# Swaps at a nanobody interface with a MORN repeat protein

The target was a MORN repeat protein from a Rhodospirillaceae bacterium.

Target sequence: MRNKIFAAFIMLVALSNTVYSESLSGKQVVMRDGITYSKLTNEPYDGAVINFFPNGQLDYKGSFKNGRKEGIWVGYYLDGQLRFKGRYKNGKRHGRWETKTKFGQKKRWQSGLFKNDIRVSD

Starting nanobody, numbered sequentially rather than by an antibody scheme: QLQLVESGGGLVQAGGSMRLSCAASGSIDSFIHGWHRQAPGKQRELVAAIFNRMSNADDSVKGRFTISRDNTKNTVYLQMNSLKVEDTAVYYCARRRAVPNAKIYWGQGTQVTVSS

The predicted pose of the binder on its target:
């Protein structure tokens, strides 16, 4: 049953001549013991995630590699102001992070340069 | 004048499929495009949205509805499969920039009616 359903889904997507997205929502994934799994496959998720607020504004987007956050992640408040932007490597913050309140003020302890989830400078 | 023109609505039997199109008068790059629907007596609700190459759909239509885009035609699509009577609504396409307090541009709406 699973293989037939999965194969049919892939075949339907492959027949489309339009550009399509390959992403899941936050509700389509689940974290267990620090690893994020796809609810569709029950395997550690390798792919993009995107959420939108009910008003259509971008909530957040990012990606996972082997169930851990990877690459650039960005999130917004309901009104479109930046909430956070930064990079993950193997599930841990790595590189420059910007994190702000809903009034645009920098959250000092969650902003700056990170290595392996450790804030190493402003 | 930005214009969004929906097409593809109409009458369909339950279990059937339908594709809605939203043609924009200009480039669709750098915008969040969404499909919303409003059933009689209910509030307009987000059905699916796409930003760049990333998209998602509401839980109520997950697995049945897929949003996509064609940049060469400046068009955003909503493919609706396994339609149910409760999917009956006016469907609106919308666009907005991913910036604070962006104006939302709405299409005129297209009626989708699913008969049992």
């Amino acid at each position: 049953m699973r293989n037939k359903i999965f194969a049919a889904f892939i075949m339907l997507v492959a027949l489309s001549n339009t550009v399509y997205s390959e992403s899941l929502s936050g509700k389509q994934v689940v974290m267990r013991d620090g690893i994020t799994y796809s609810k569709l496959t029950n395997e550690p998720y390798d792919g993009a995630v995107i959420n939108f607020f009910p008003n259509g504004q971008l909530d957040y987007k990012g990606s996972f590699k082997n169930g851990r956050k990877e690459g650039i992640w960005v999130g917004y408040y309901l009104d479109g102001q930046l909430r956070f932007k930064g990079r993950y490597k193997n599930g841990k913050r790595h590189g420059r992070w910007e994190t702000k309140t809903k009034f645009g003020q920098k959250k000092r302890w969650q902003s700056g340069l990170f290595k392996n989830d450790i804030r190493v400078s402003d | 004048q930005l214009q969004l023109v929906e097409s593809g609505g109409g009458l369909v039997q339950a279990g059937g499929s339908m594709r809605l199109s939203c043609a924009a008068s200009g480039s669709i790059d750098s915008f969040i495009h969404g499909w919303h629907r409003q059933a009689p007596g209910k509030q307009r609700e987000l059905v699916a949205a796409i930003f760049n190459r990333m998209s998602n759909a509401d839980d109520s239509v997950k697995g049945r509805f897929t949003i996509s885009r064609d940049n060469t035609k400046n068009t955003v699509y909503l493919q609706m499969n396994s339609l149910k009577v409760e999917d009956t609504a006016v469907y609106y396409c919308a666009r907005r920039r991913a910036v604070p307090n962006a104006k939302i541009y709405w299409g005129q709406g297209t009626q989708v009616t699913v008969s049992s």

Every structure and outcome here was computed by prediction, and none was measured in an assay.

## The CDR loops around target Phe52 and Gln57

The first step put leucine in place of the binder's Ile32 (CDR1) and tyrosine in place of Asn101 (CDR3). Ile32 had rested against target Phe52, Gln57 and Leu58, while Asn101 shared a backbone hydrogen bond with target Asp79. The pair underperformed in silico. Those contacts survived and the tyrosine even bonded to target Gln81, leaving no clear explanation.

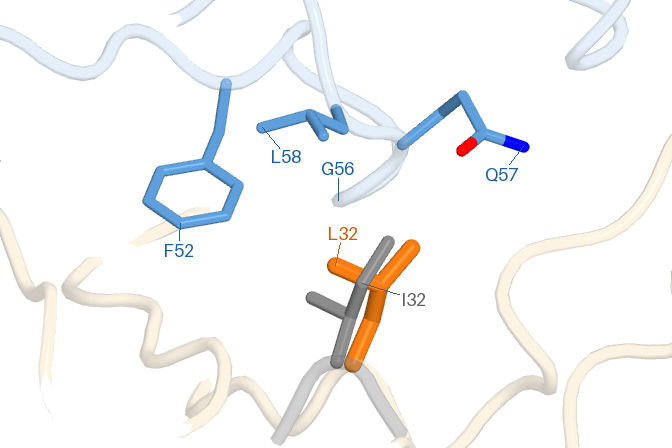
Leucine (orange) in place of Ile32 (gray), with target Phe52, Gln57 and Leu58 in blue. In every panel, a dashed line is a polar contact in that particular model; some don't hold up in repeat predictions, and the text doesn't count them.

Next came histidine in place of Asn56 (CDR2) and lysine in place of Ala98 (CDR3). The asparagine had hydrogen-bonded to the backbone of target Leu24 and Ile50; the alanine grazed target Gln57. Predicted binding was far weaker. The nanobody could not be placed reliably, so neither swap could be singled out.

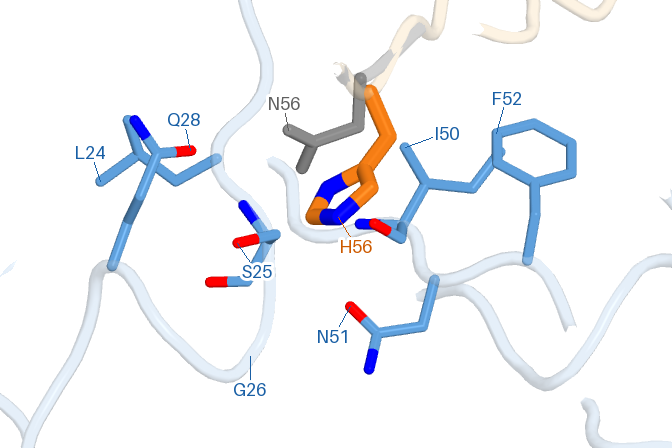
Histidine in place of Asn56, overlaid on the earlier pose, with target Leu24, Ser25 and Ile50.

The starting design then received valine in place of Ile32, on its patch around target Phe52, and phenylalanine in place of Arg53 (CDR2), whose backbone bonded to target Ser21. This was inferior by the score. That bond persisted, but valine no longer reached target Gln57 or Leu58, suggesting it was too short.

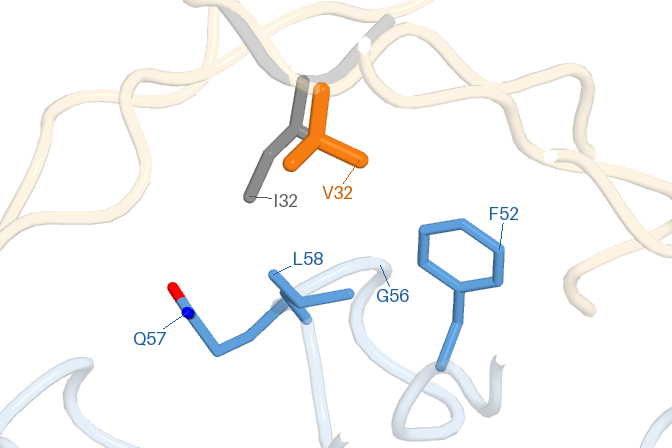
Valine in place of Ile32, with target Phe52, Gln57 and Leu58.

Glycine in place of Val99 changed a CDR3 residue that had only brushed target Gln57, Asp79 and Gly80. The predicted effect was positive, and the swap was kept. The glycine backbone bonded to Gln57, binder Ala98 met target Tyr76, and framework Leu46 met target Pro54, although binder Asn101 lost its bond. Removing the side chain probably let the loop settle differently.

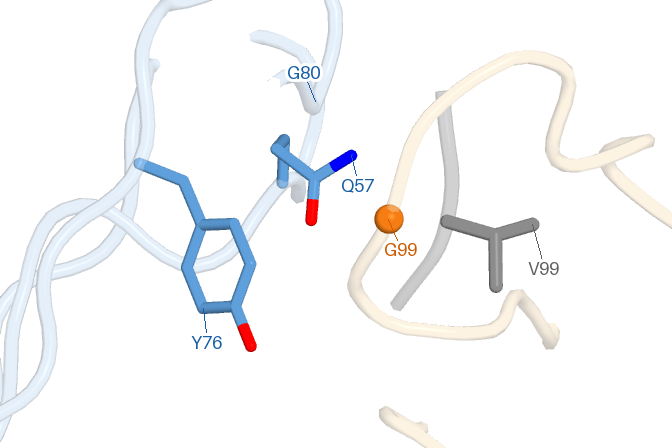
Glycine in place of Val99, with target Gln57, Tyr76 and Gly80.

## CDR2 on the target's strands, with CDR3 alongside

Threonine in place of Ile32 was paired with glutamate in place of Phe51 (CDR2). Both old residues had touched target Phe52 and Leu58, and the ring also met target Lys61. The combination was predicted to be damaging. Glutamate formed a salt bridge with Lys61, but both positions lost Leu58; the charge pair apparently could not repay the missing hydrophobic contact.

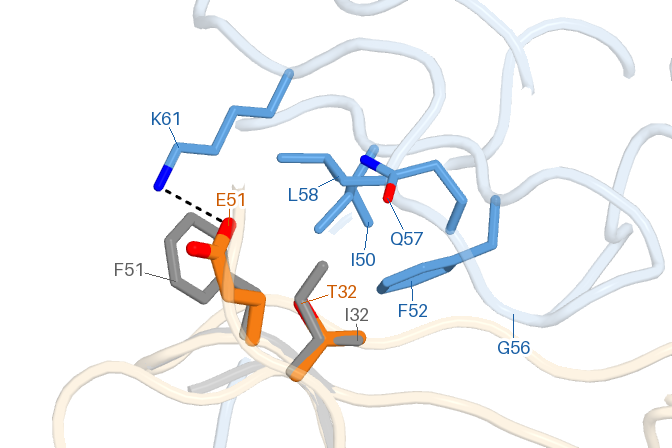
Glutamate in place of Phe51 and threonine in place of Ile32, with target Phe52, Leu58 and Lys61.

The next step set valine in place of Ala49 (CDR2), which sat against target Phe52, and asparagine in place of Pro100 (CDR3), which lay on target Gly80. It underperformed badly in silico. No dependable pose emerged, so crowding at position 49 and a loosened CDR3 were only guesses.

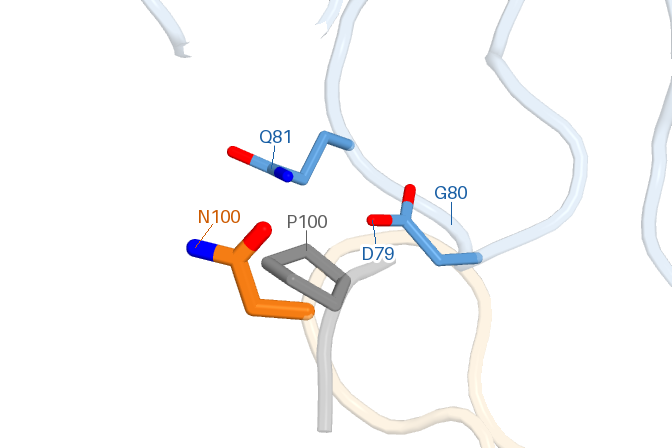
Asparagine in place of Pro100, with target Asp79, Gly80 and Gln81.

Histidine went in place of Ser55 (CDR2), which had hydrogen-bonded to target Ser21 and Ser23, and asparagine in place of Gly99, the partner of target Gln57. Predicted binding was weaker. Both newcomers merely skimmed the target, and the lost bonds were the likely cost.

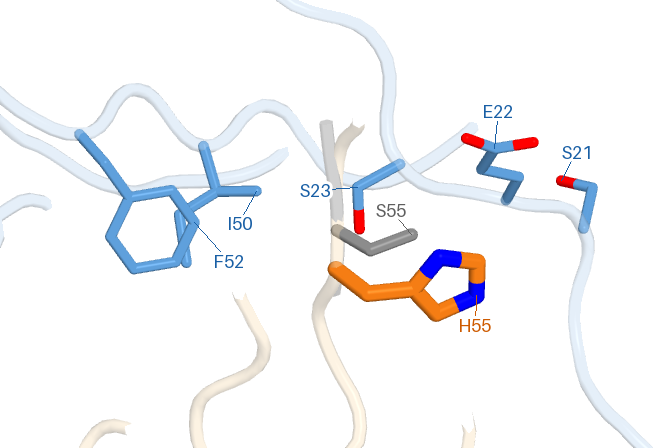
Histidine in place of Ser55, with target Ser21, Glu22 and Ser23.

Leucine in place of Met54 (CDR2) came with valine in place of Ala98. Methionine had touched target Ala48, Ile50 and Lys61, and alanine target Leu58 and Tyr76. The variant outperformed the best design so far in silico, and both swaps were carried forward. Leucine traded Lys61 for target Ser23, while valine kept alanine's partners. Either might have improved the hydrophobic fit.

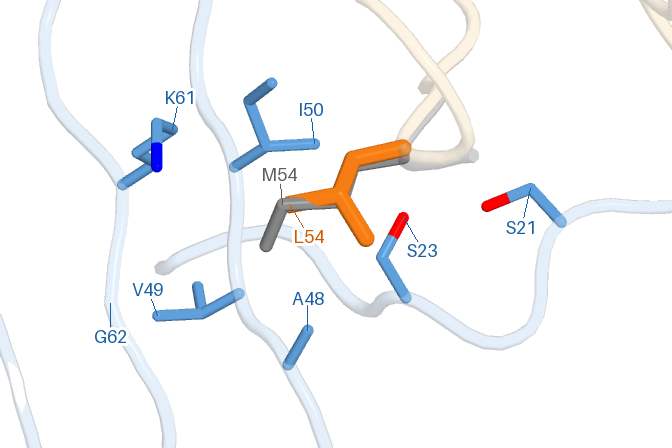
Leucine in place of Met54, with target Ser23, Ala48, Ile50 and Lys61.

Then came tyrosine in place of Leu54, which lay against target Ser23, Ala48 and Ile50, and alanine in place of Pro100, which covered target Gly80 and Gln81. The predicted effect was negative. Tyrosine exchanged Ser23 for target Lys61, and alanine left Gly80 while gaining a backbone bond to target Asp79. The ring's bulk or the loss of proline's rigidity could have been responsible.

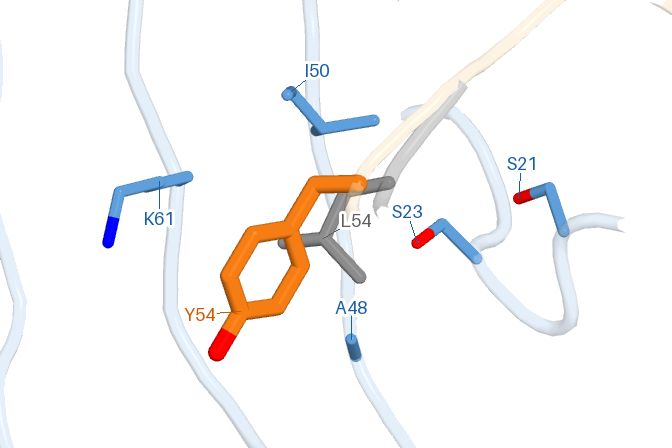
Tyrosine in place of Leu54, with target Ser23, Ala48, Ile50 and Lys61.

Tryptophan in place of Leu54, at that same patch, accompanied aspartate in place of Gly99, which still bonded to target Gln57. The result was inferior by the score. Tryptophan retained leucine's partners, whereas aspartate made no lasting contact, pointing tentatively to position 99.

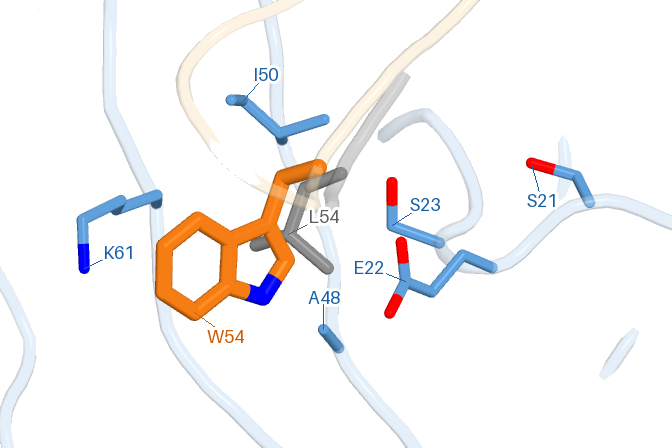
Tryptophan in place of Leu54, with target Ser23, Ala48 and Ile50.

Another step combined valine in place of Phe51, which spanned target Phe52, Leu58 and Lys61, with serine in place of Gly99, beside target Gln57. It was predicted to be damaging. Valine reached only Phe52, serine lacked glycine's bond, and framework Asp59 lost its salt bridge to target Lys27. Both swaps plausibly contributed.

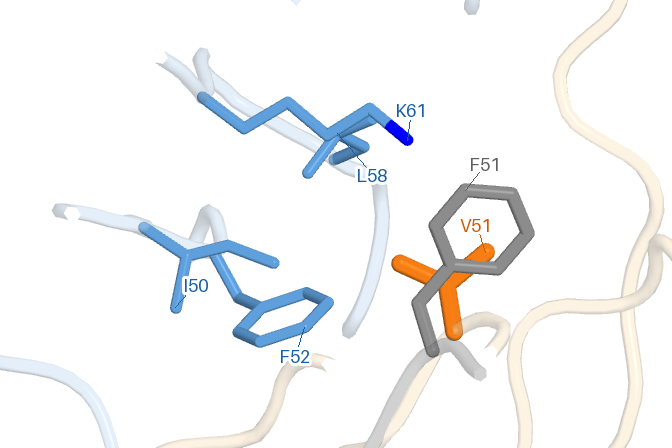
Valine in place of Phe51, with target Phe52, Leu58 and Lys61.

## The target loop from Asn55 to Leu58

Leucine went in place of Val98, which leaned on target Leu58 and Tyr76, and asparagine again in place of Gly99, bonded to target Gln57. Predicted binding was weaker. Leucine held the same partners, but the Gln57 bond vanished, as with every replacement of this glycine. Regaining binder Asn101's bond to target Asp79 seemingly did not compensate.

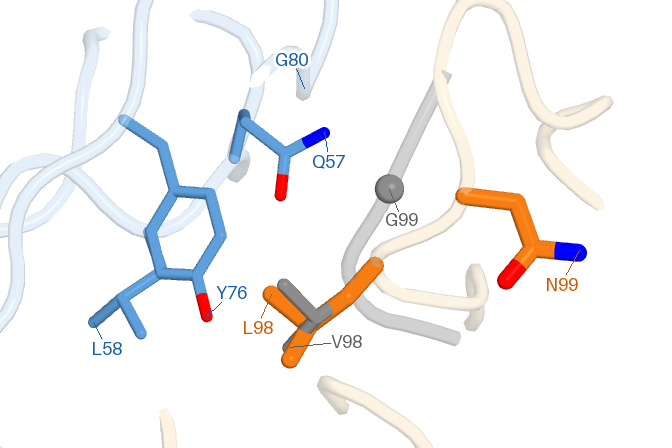
Leucine in place of Val98 and asparagine in place of Gly99, with target Gln57, Leu58 and Tyr76.

Tyrosine in place of Arg96 (CDR3) was tried alone. Arginine had hydrogen-bonded to the backbone of target Asn55 and lain along target Gln57. The predicted effect was strongly negative. There was no trustworthy pose to inspect, but a rigid ring presumably could not mimic a long, flexible hydrogen-bond donor.

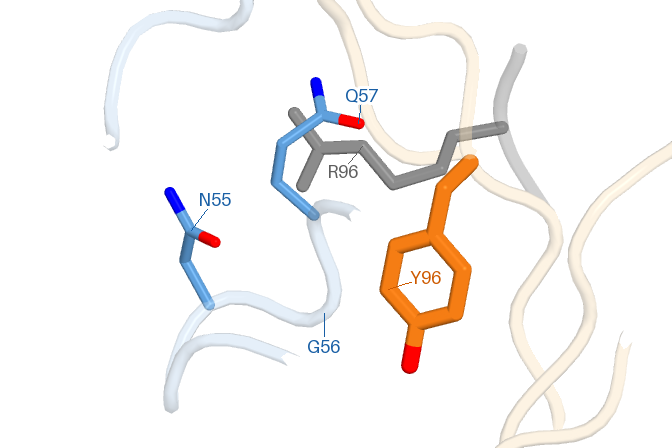
Tyrosine in place of Arg96, overlaid on the earlier pose, with target Asn55, Gly56 and Gln57.

Histidine in place of Ile32 revisited the contact with target Phe52, Gln57 and Leu58. It was far inferior by the score. Histidine kept only Gln57, and binder Arg96 lost its bond to target Asn55. A polar ring appeared ill suited to this largely hydrophobic patch.

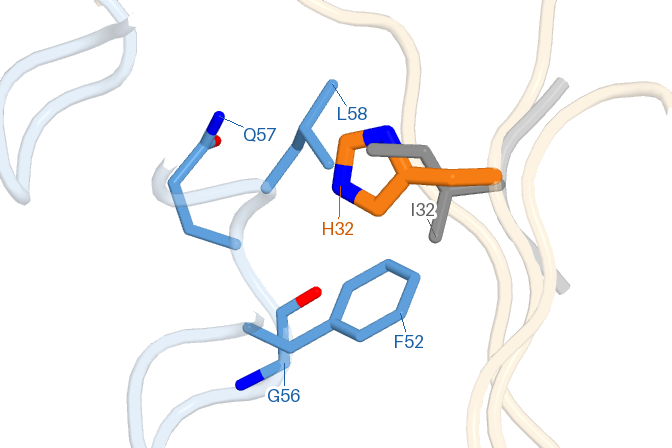
Histidine in place of Ile32, with target Phe52, Gln57 and Leu58.

## CDR2 beside target Ile50 and Phe52

Leucine in place of Asn56 changed a residue that touched target Ser25 and bonded to the backbone of target Ile50. The variant underperformed in silico. Leucine nestled against target Ser25, Ile50 and Phe52 without that bond, suggesting that nonpolar bulk fitted poorly beside the polar backbone.

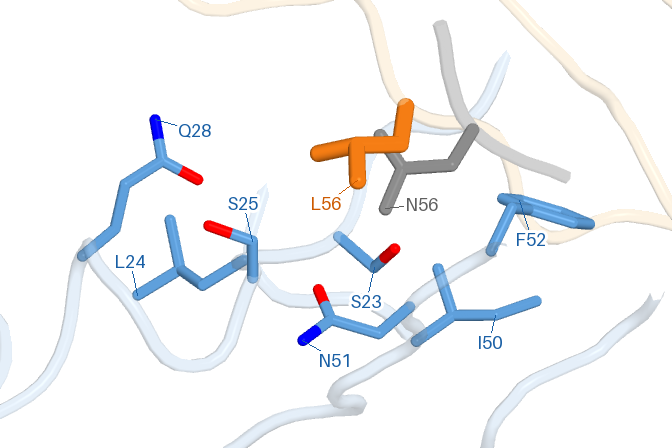
Leucine in place of Asn56, with target Ser25, Ile50 and Phe52.

At the same site, serine in place of Asn56 was joined by leucine in place of Pro100, which rested on target Gly80 and Gln81. The pair was predicted to be tolerated, scoring about the same, and was not adopted. Serine made little contact, leucine met target Asp79 and Gln81, and binder Asn101 regained its backbone bond. Either asparagine's bond was dispensable or the CDR3 contacts offset its loss.

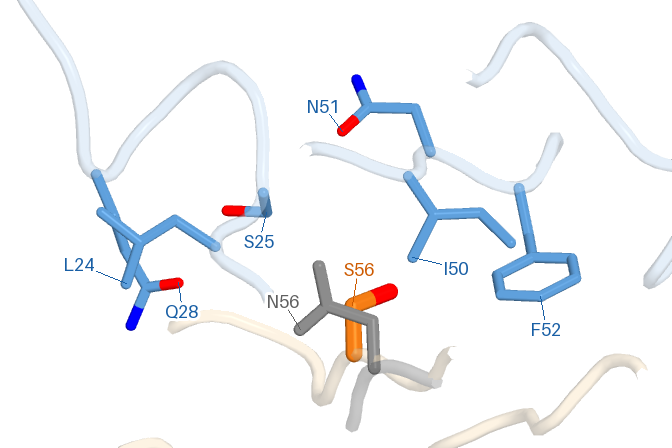
Serine in place of Asn56, with target Ser25, Ile50 and Phe52.

Leucine in place of Phe51 arrived with aspartate in place of Arg53. The ring had covered target Phe52, Leu58 and Lys61, while arginine by now only grazed target Val19 and Ser21. The pair was predicted to be advantageous and was kept. Leucine preserved the ring's partners and aspartate found no stable one, so the contacts did not explain the gain.

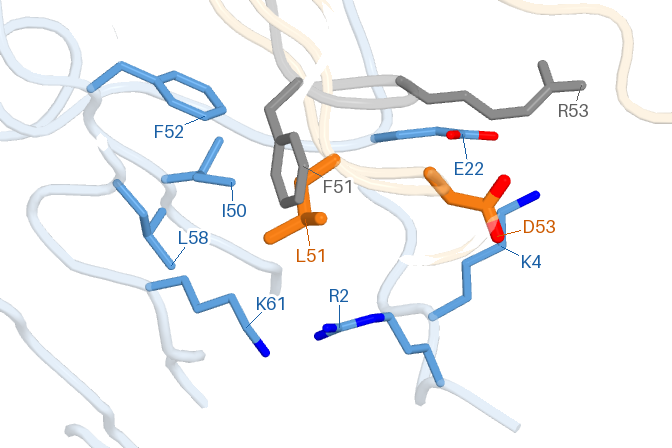
Leucine in place of Phe51 and aspartate in place of Arg53, with target Arg2, Lys4, Phe52, Leu58 and Lys61.

## The whole interface

That step gave the best design overall, carrying Leu51, Asp53, Leu54, Val98 and Gly99. It was far superior to the start by the score, with a moderately confident predicted interface.

Final nanobody: QLQLVESGGGLVQAGGSMRLSCAASGSIDSFIHGWHRQAPGKQRELVAAILNDLSNADDSVKGRFTISRDNTKNTVYLQMNSLKVEDTAVYYCARRRVGPNAKIYWGQGTQVTVSS

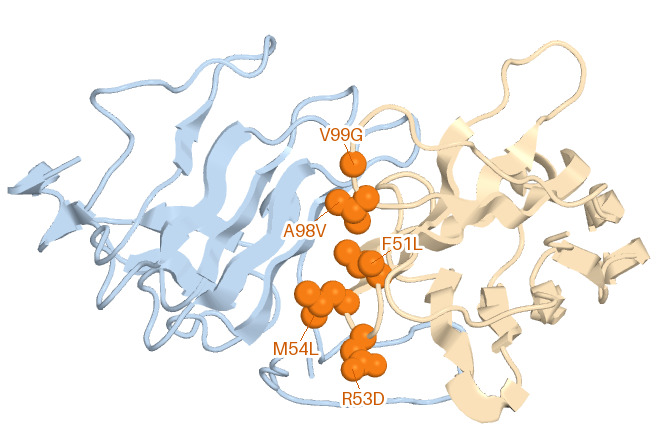
The final complex, with the target pale blue, the binder pale orange and side chains that differ from the start as orange spheres.

The predictions favored hydrophobic cover over target Phe52 and Leu58: isoleucine at binder position 32, and a residue at 51 long enough to reach both. Beside these, binder Leu54 lay on target Ala48 and Ile50, and binder Val98 on target Leu58 and Tyr76. Polar anchors came from the binder's Ser55, Asn56 and Arg96, bonded to the target backbone, and from its Asp59, paired with target Lys27. Glycine was favored at 99, perhaps for loop shape, since its bond to target Gln57 was not evident in the final model.

The predictions argued against histidine at 32, leucine at 56 and tyrosine at 96, each tested alone. Less certainly, because these came in pairs, they disfavored shorter side chains at 32, valine or glutamate at 51, aromatics at 54, histidine at 55 or 56, and valine at 49.